# Side-chain chemistry at a minibinder interface with a CysQ nucleotidase

A surface of apolar strands bordered by acidic side chains poses a mixed chemical problem. A binder must cover the hydrocarbon closely, yet leave carboxylates and exposed backbone groups with either a partner or access to water. Such a site, on a 3'(2'),5'-bisphosphate nucleotidase CysQ family protein from Methylocystaceae, was the target of a 67-residue minibinder.

Target sequence, possibly a single domain: MTVDAVDARLLNELARLCVEAGRTILDVYEAESIAVRAKDDRSPVTEADERAEAILISGLAALFPHVPVIAEEASSRDGAPSSAPKTFLLVDPLDGTREFIARNGEFTVNVGLVSGGVPVAGCVHAPALGATWIGATGLG

Starting binder: MKRKRRYRVTFEVEGPPEGSQAAFYARMLALLMTKAARINGRTSPTAEFVTLDGSARIRAHLEEIDQ

Predicted structure:
Amino acid sequence: MTVDAVDARLLNELARLCVEAGRTILDVYEAESIAVRAKDDRSPVTEADERAEAILISGLAALFPHVPVIAEEASSRDGAPSSAPKTFLLVDPLDGTREFIARNGEFTVNVGLVSGGVPVAGCVHAPALGATWIGATGLG
Amino acid sequence: MKRKRRYRVTFEVEGPPEGSQAAFYARMLALLMTKAARINGRTSPTAEFVTLDGSARIRAHLEEIDQ
Repeated sequence: MTVDAVDARLLNELARLCVEAGRTILDVYEAESIAVRAKDDRSPVTEADERAEAILISGLAALFPHVPVIAEEASSRDGAPSSAPKTFLLVDPLDGTREFIARNGEFTVNVGLVSGGVPVAGCVHAPALGATWIGATGLG
Repeated sequence: MKRKRRYRVTFEVEGPPEGSQAAFYARMLALLMTKAARINGRTSPTAEFVTLDGSARIRAHLEEIDQ
């Protein structure tokens, strides 16, 4: 079983990017203290999310030129925008706020390629677990 | 101000889904499909991912719930 219908090289590059973003999350996760939260009214979860987002946006622009990237903050809209692009990348740089706070290691970095309203490729990476999974539609 | 949309995502997993693999794929697909539905205003009924190593297939179906 291969990923010939979706470029396997591109999927592996996406995985590398997600791992890189995950390292930034781990820096915050391992250095976390309550003082950071009080200082700027932002949680360590928010700092980790924003750092990972910056890495993902930059890397995705290189991997998928001309494909719009919609980050978690931008995707929190009410309603159904009729002008949404046909093909775009979704980024959820840190999913699992409860897991991050509980420190059970089950928070994840997520990126997906959406075409025609359907995810067609994606990567999920759990940095604290050292695990990365890539998948795509049409494989097989 | 529109009413918040609710979604149900169901998963079918084929393969050896021991431990973390299937659960993390399911979380990712649920995230991606619900975000796509909010952005596009309509959703595809089914996404099916095969893992890169070929060890599992995960089919996810999203329905908007009107409640």

All structures and effects on binding described here were computed, and none was measured in a laboratory.

The starting binder laid its first helix across the target's strands, while its second strand and the following loop paired with the backbone of target A136 and I134. Each mutant was made from, and compared with, the best design so far, called the parent. Target residues are labelled as such; all others belong to the binder.

## N40I and S44D

N40, on the helix, only grazed the target around F88 and G117, and S44, on the second strand, had no lasting contact. The mutant came out level with the parent in the prediction and was not kept. I40 settled against target F88 and G117 while D44 stayed free, so the added apolar contact brought no evident net gain.

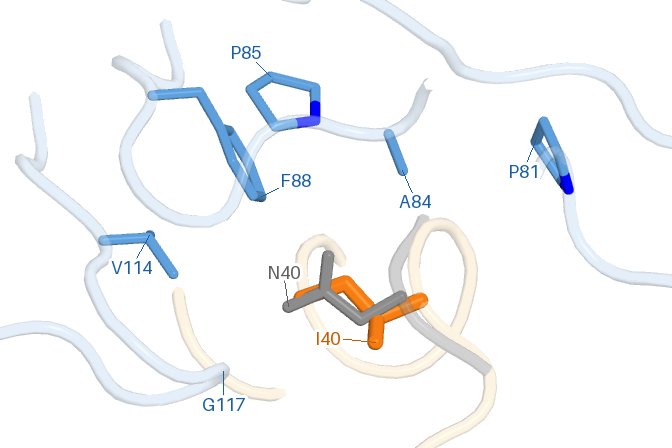
N40I near target F88, V114 and G117, with the old side chain gray, the new one orange and target residues blue. These views use one predicted model apiece and draw its polar contacts as dashes; the description keeps to bonds found in a majority of the models.

## R5L, F24Y and R27L

Loop residue R5 lay off the interface. On the helix, F24 covered target E106, T108, A126, L129 and W133, and R27 formed a salt bridge with target D95. The changes were predicted to diminish binding. Y24 retained only target W133, and neither leucine found a partner. Losing the charge pair was a plausible cost, though inseparable from the reduced packing at position 24.

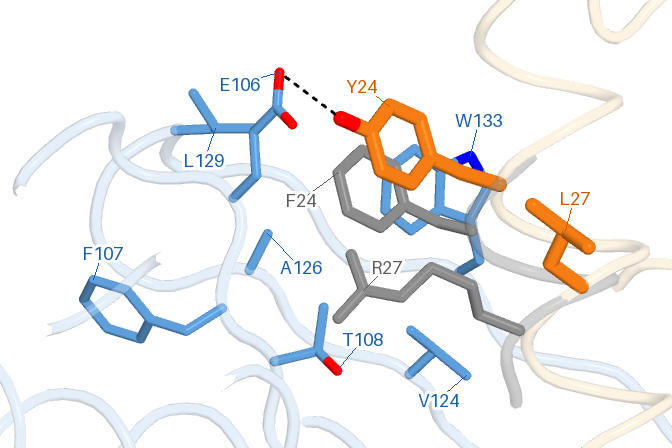
F24Y and R27L near target E106, T108, L129 and W133.

## Q21E, P45I and S55R

Helix residue Q21 rested on target W133, whereas P45 in the second strand and S55 in a loop made no stable contact. This mutant came out ahead in the prediction and became the parent. E21 added a hydrogen bond to target W133, I45 reached target V118, and R55 remained unengaged. Either new contact may have helped, as may the replacement of a proline, which suits strands poorly.

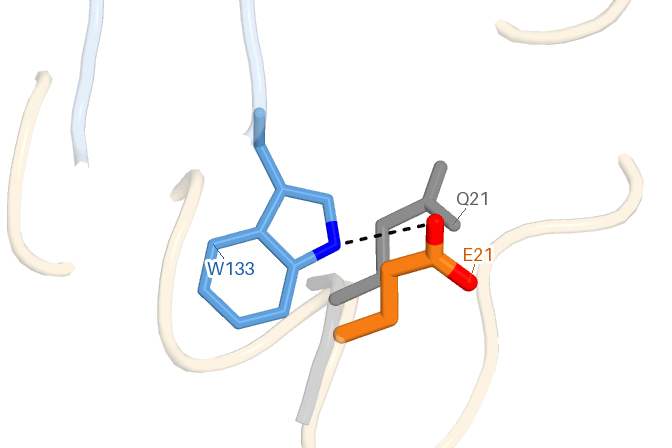
Q21E beside target W133.

## M28F, L31K and N40Y

Along the helix, M28 lay on target G122, C123 and V124, L31 met target D92, D95 and N110, and N40 made only glancing contact. Predicted binding was essentially unchanged, and the parent stayed. F28 reached target L90, N110, V111 and G112, K31 formed salt bridges with both target aspartates, and Y40 covered target F88 and bonded to the backbone of target P85. The cost of desolvating charged groups may have offset these gains.

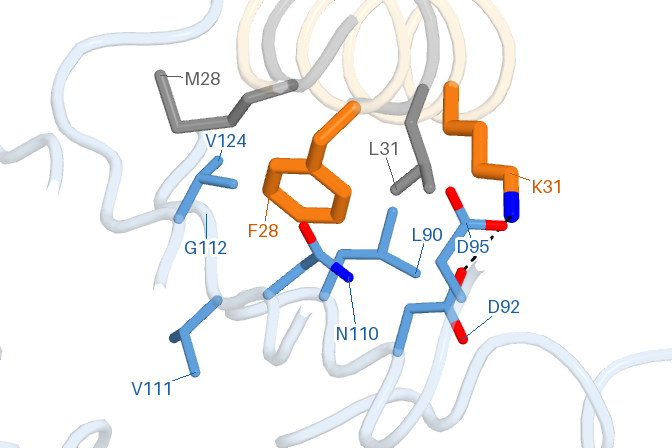
M28F and L31K among target L90, D92, D95 and N110.

## M28F, E48D and V50E

M28 touched target G122 through V124. On the strand, E48 brushed target A136 and T137, while V50 paired with the backbone of target A136 and leaned on target L139. The combination was computed to be unfavorable. Here F28 stayed at the methionine's site, and D48 remained marginal. E50 kept the pairing but traded target L139 for a hydrogen bond to the backbone of target G140; glutamate probably suited this apolar strand position less than valine.

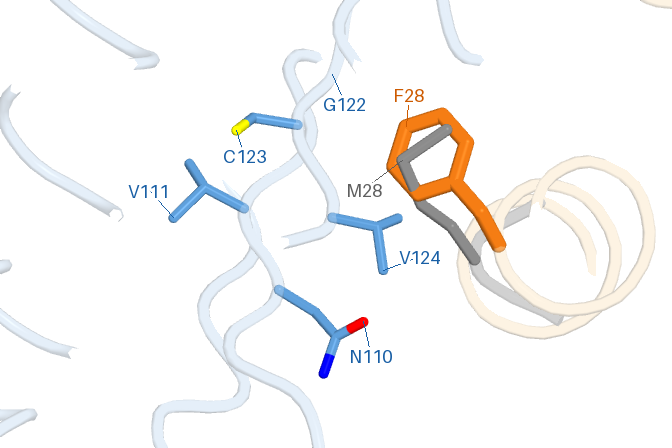
M28F near target G122, C123 and V124.

## M28I and A36T

M28 lay along target G122 through V124, and A36, two helical turns away, faced target V114. The mutant fell behind in the prediction. I28 contacted target N110 and V124, and T36 met target V114 and G117. These contacts did not clearly explain the decline, but both new side chains branch at the beta carbon, which helices tend to accommodate poorly.

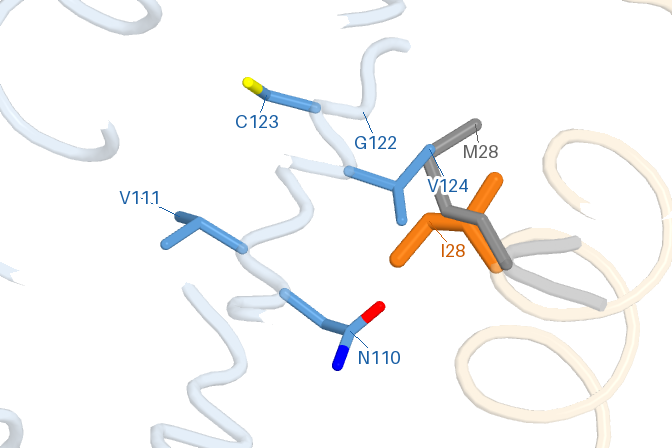
M28I near target N110, C123 and V124.

## R27Y, L32H and F49L

R27 paired with target D95, helix residue L32 sat among target L90, G112 and P119, and strand residue F49 spanned target P119 to G122 and G135 to T137. The changes were predicted to diminish binding greatly. Y27 replaced the salt bridge with a hydrogen bond, H32 bonded to the backbone of target V111, and L49 kept only target V120, G135 and A136. Lost charge pairing, a polar ring in apolar surroundings and reduced coverage could each have contributed.

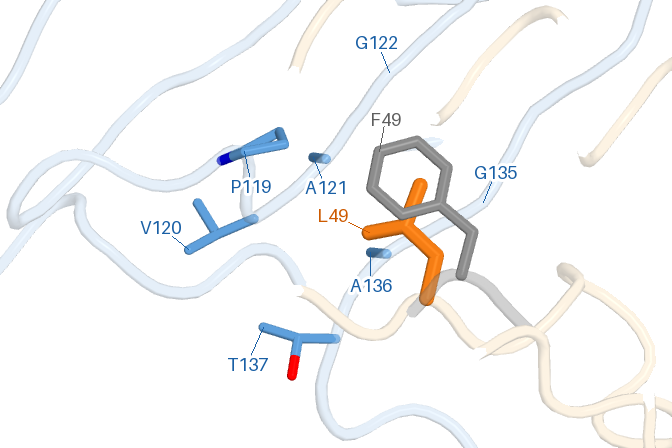
F49L between target P119 to G122 and G135 to T137.

## Y25F, L31K and V50S

Helix residue Y25 touched target W133 and I134, bonding to the latter's backbone. L31 met target D92, D95 and N110, and V50 met target A136 and L139. This set was computed to be unfavorable. F25, lacking the hydroxyl, lay against target V124, A131 and W133, and K31 paired with target D95. The backbone of S50 bonded to target I134 instead of A136, suggesting that the strand had slipped into a poorer register.

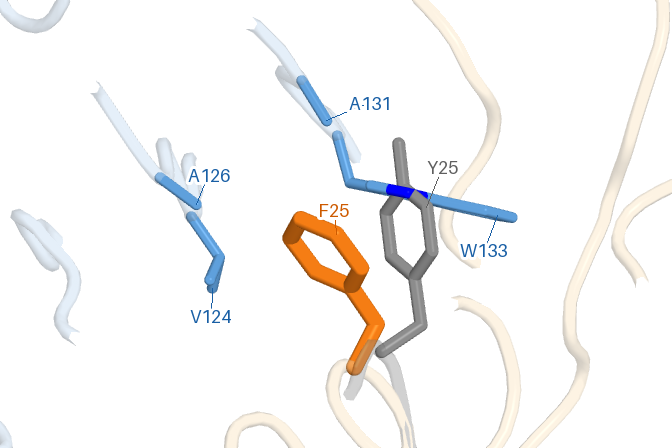
Y25F near target V124, A131 and W133, with the old binder laid onto the new pose.

## Y25S, R27K and V50W

Y25 engaged target W133 and I134, R27 target D95 and E106, and V50 target A136 and L139. The mutant came out far behind in the prediction. It could not be placed reliably on the target, so its contacts were unknown. Removing a ring from the helix while crowding the strand with a larger one may have disturbed both elements.

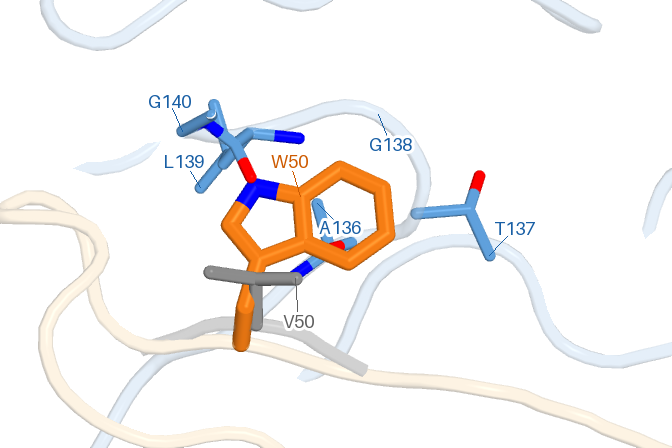
V50W near target A136 and L139, with the mutant laid onto the parent's pose.

## L31A, R38F and N40D

On the helix, L31 contacted target D92, D95 and N110, R38 lay against target E73, and N40 skimmed target F88 and its neighbors. The changes were computed to be strongly unfavorable. The binder shifted, A31 and F38 scarcely reached the target, D40 met target G117, and R27 lost its salt bridge. Less bulk and less positive charge may both have loosened the fit along the acidic border.

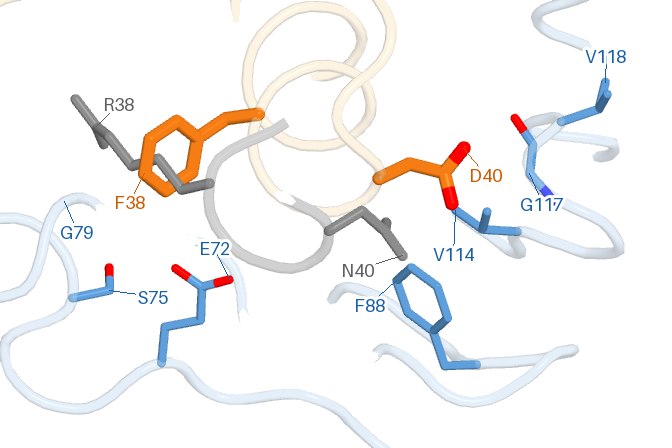
N40D and R38F near target S75, F88 and G117.

## I39V, E48K and F49S

Helix residue I39 rested on target I70 and F88, E48 was peripheral, and F49 covered the patch around target P119 and A136. These substitutions were predicted to diminish binding sharply. No dependable arrangement of the complex emerged. Exchanging the broad phenyl ring for a small polar group seemed the likeliest cause, although it was not tested alone.

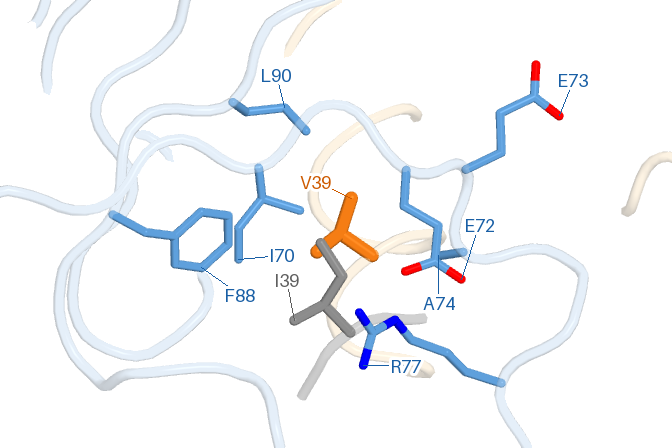
I39V near target I70, F88 and L90.

## R27I, I39E and I45T

R27 supplied the salt bridge to target D95, I39 touched target I70 and F88, and I45 touched target V118. In the prediction, this mutant finished far behind the parent. Its position on the target was uncertain. Each change plausibly mismatched its surroundings, putting hydrocarbon beside an acid or a polar group against hydrocarbon.

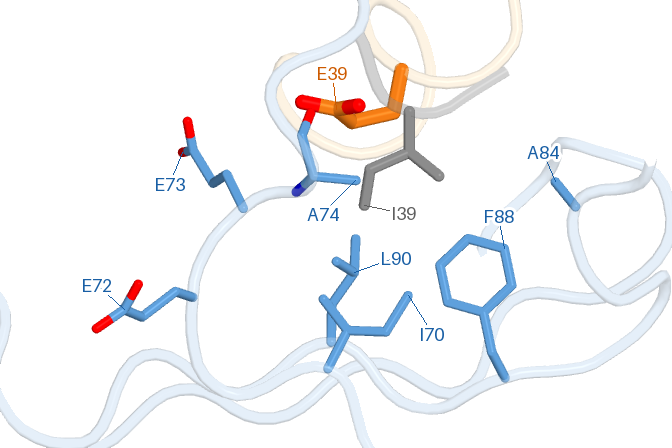
I39E near target I70, E72 and F88.

## M33F and V50S

Helix residue M33 lay on target P119, and V50 joined target A136 and L139. The pair was computed to be highly unfavorable. F33 still met target P119, while S50 kept its backbone bond but lost target L139. Serine's weaker packing and lower strand preference offered a possible reason, consistent with the other mutants at position 50, though the contacts did not explain the size of the decline.

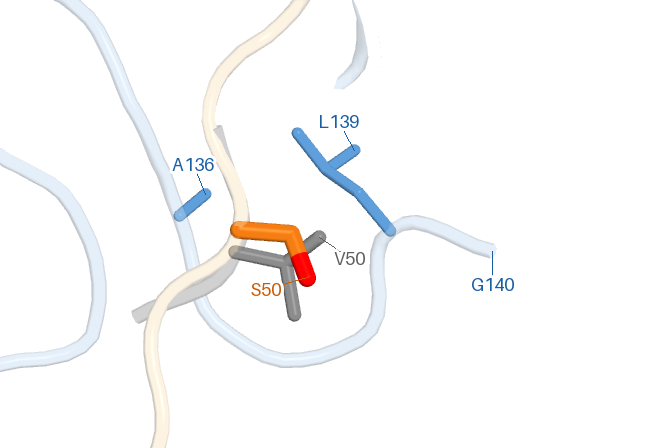
V50S beside target A136, L139 and G140.

## M28F and M33F

The two helix methionines touched target G122 through V124 and target P119, respectively. Replacing both was predicted to boost binding, and this mutant became the parent. F28 reached target L90, N110, V111, G112 and V124, F33 stayed on target P119, and L32 gained target V114. The rings probably filled the space over the target's strands more fully. Both changes had also appeared in discarded mutants, so their value could not be judged apart from the accompanying changes.

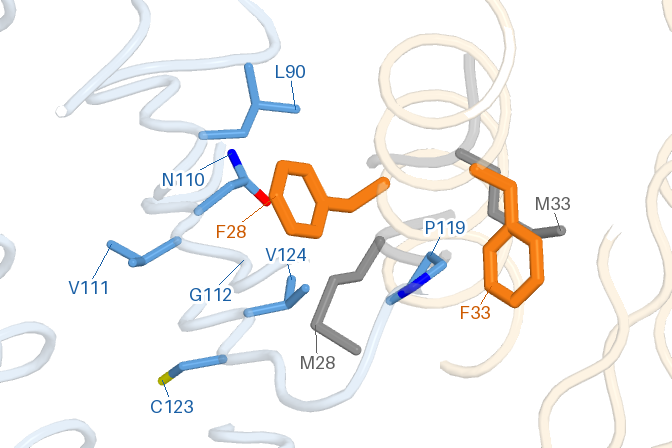
M28F and M33F near target L90, N110, P119 and V124.

## L32K and N40G

L32 now sat among target L90, G112, V114 and P119, while N40 touched target K86 and G117 and bonded to the backbone of target P85. The prediction put this mutant far behind. No trustworthy pose was obtained. Burying a lysine in such apolar surroundings would be costly, and glycine may also have destabilized the helix end.

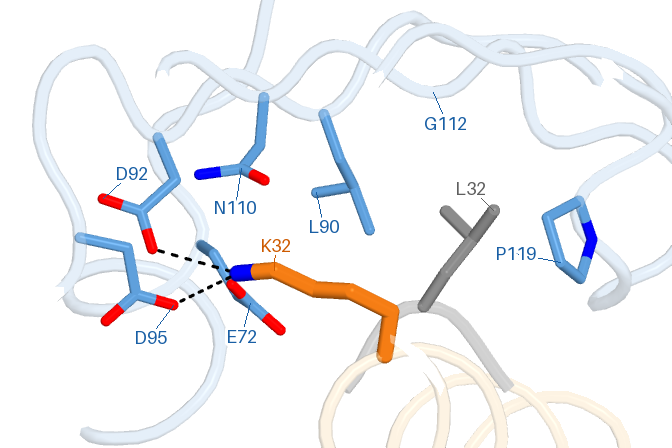
L32K near target L90, G112 and P119.

## F24Y, Y25I and N40Y

In the parent, F24 touched target E106, T108 and L129, Y25 target V124 and W133, and N40 target P85, K86 and G117. The changes were computed to be favorable and were kept. Y24 lay on target T108, V124 and A126, and I25 preserved the contacts of Y25. Y40 maintained the backbone bond while covering target A84, F88, V114 and G117. This wider coverage may have helped, but N40Y had also appeared in a neutral mutant and F24Y in an unfavorable one, so no single change could be credited.

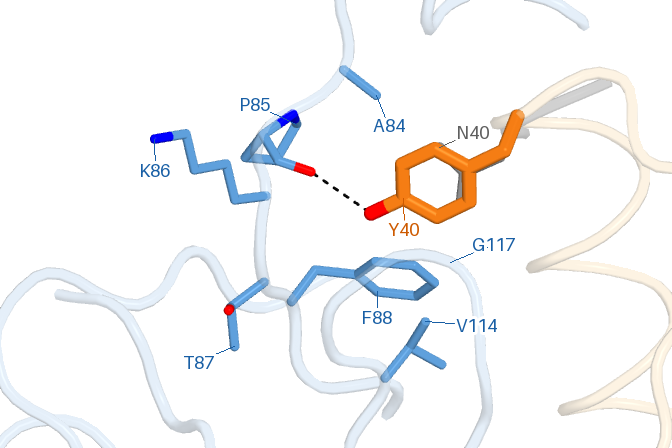
N40Y among target A84, P85, F88 and V114.

## The resulting design

The best design carried Q21E, F24Y, Y25I, M28F, M33F, N40Y, P45I and S55R. It came out far ahead of the starting binder in the prediction, with a confidently modelled interface.

Final sequence: MKRKRRYRVTFEVEGPPEGSEAAYIARFLALLFTKAARIYGRTSITAEFVTLDGRARIRAHLEEIDQ

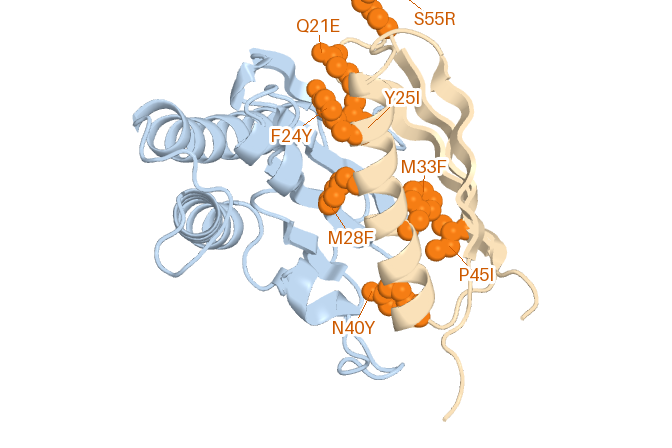
The whole final complex, with the target pale blue, the binder pale orange and side chains that differ from the start as orange spheres.

## What the target asked of a binder

The predictions favored a broad apolar helix face, with F28 and L32 over target L90 and G112, F33 and a small A36 by target P119, and I39 and Y40 around target F88. Near target V124, they accepted an aromatic residue at position 24 and isoleucine at 25. The best designs also kept L31 and R38 near the acidic border and R27 opposite target D95. On the strand, the predictions favored I45 against target V118, a large ring at 49 and valine at 50, with V50 and L52 pairing with the target backbone.

Because changes always came in groups, the cautions remained inferences. The predictions disfavored mutants that put polar or charged residues at 32 or 39, shrank L31 or F49, replaced R27 or V50, or introduced beta branching at 28 and 36 together. They favored fuller hydrophobic coverage that left the salt bridge and the strand pairing intact.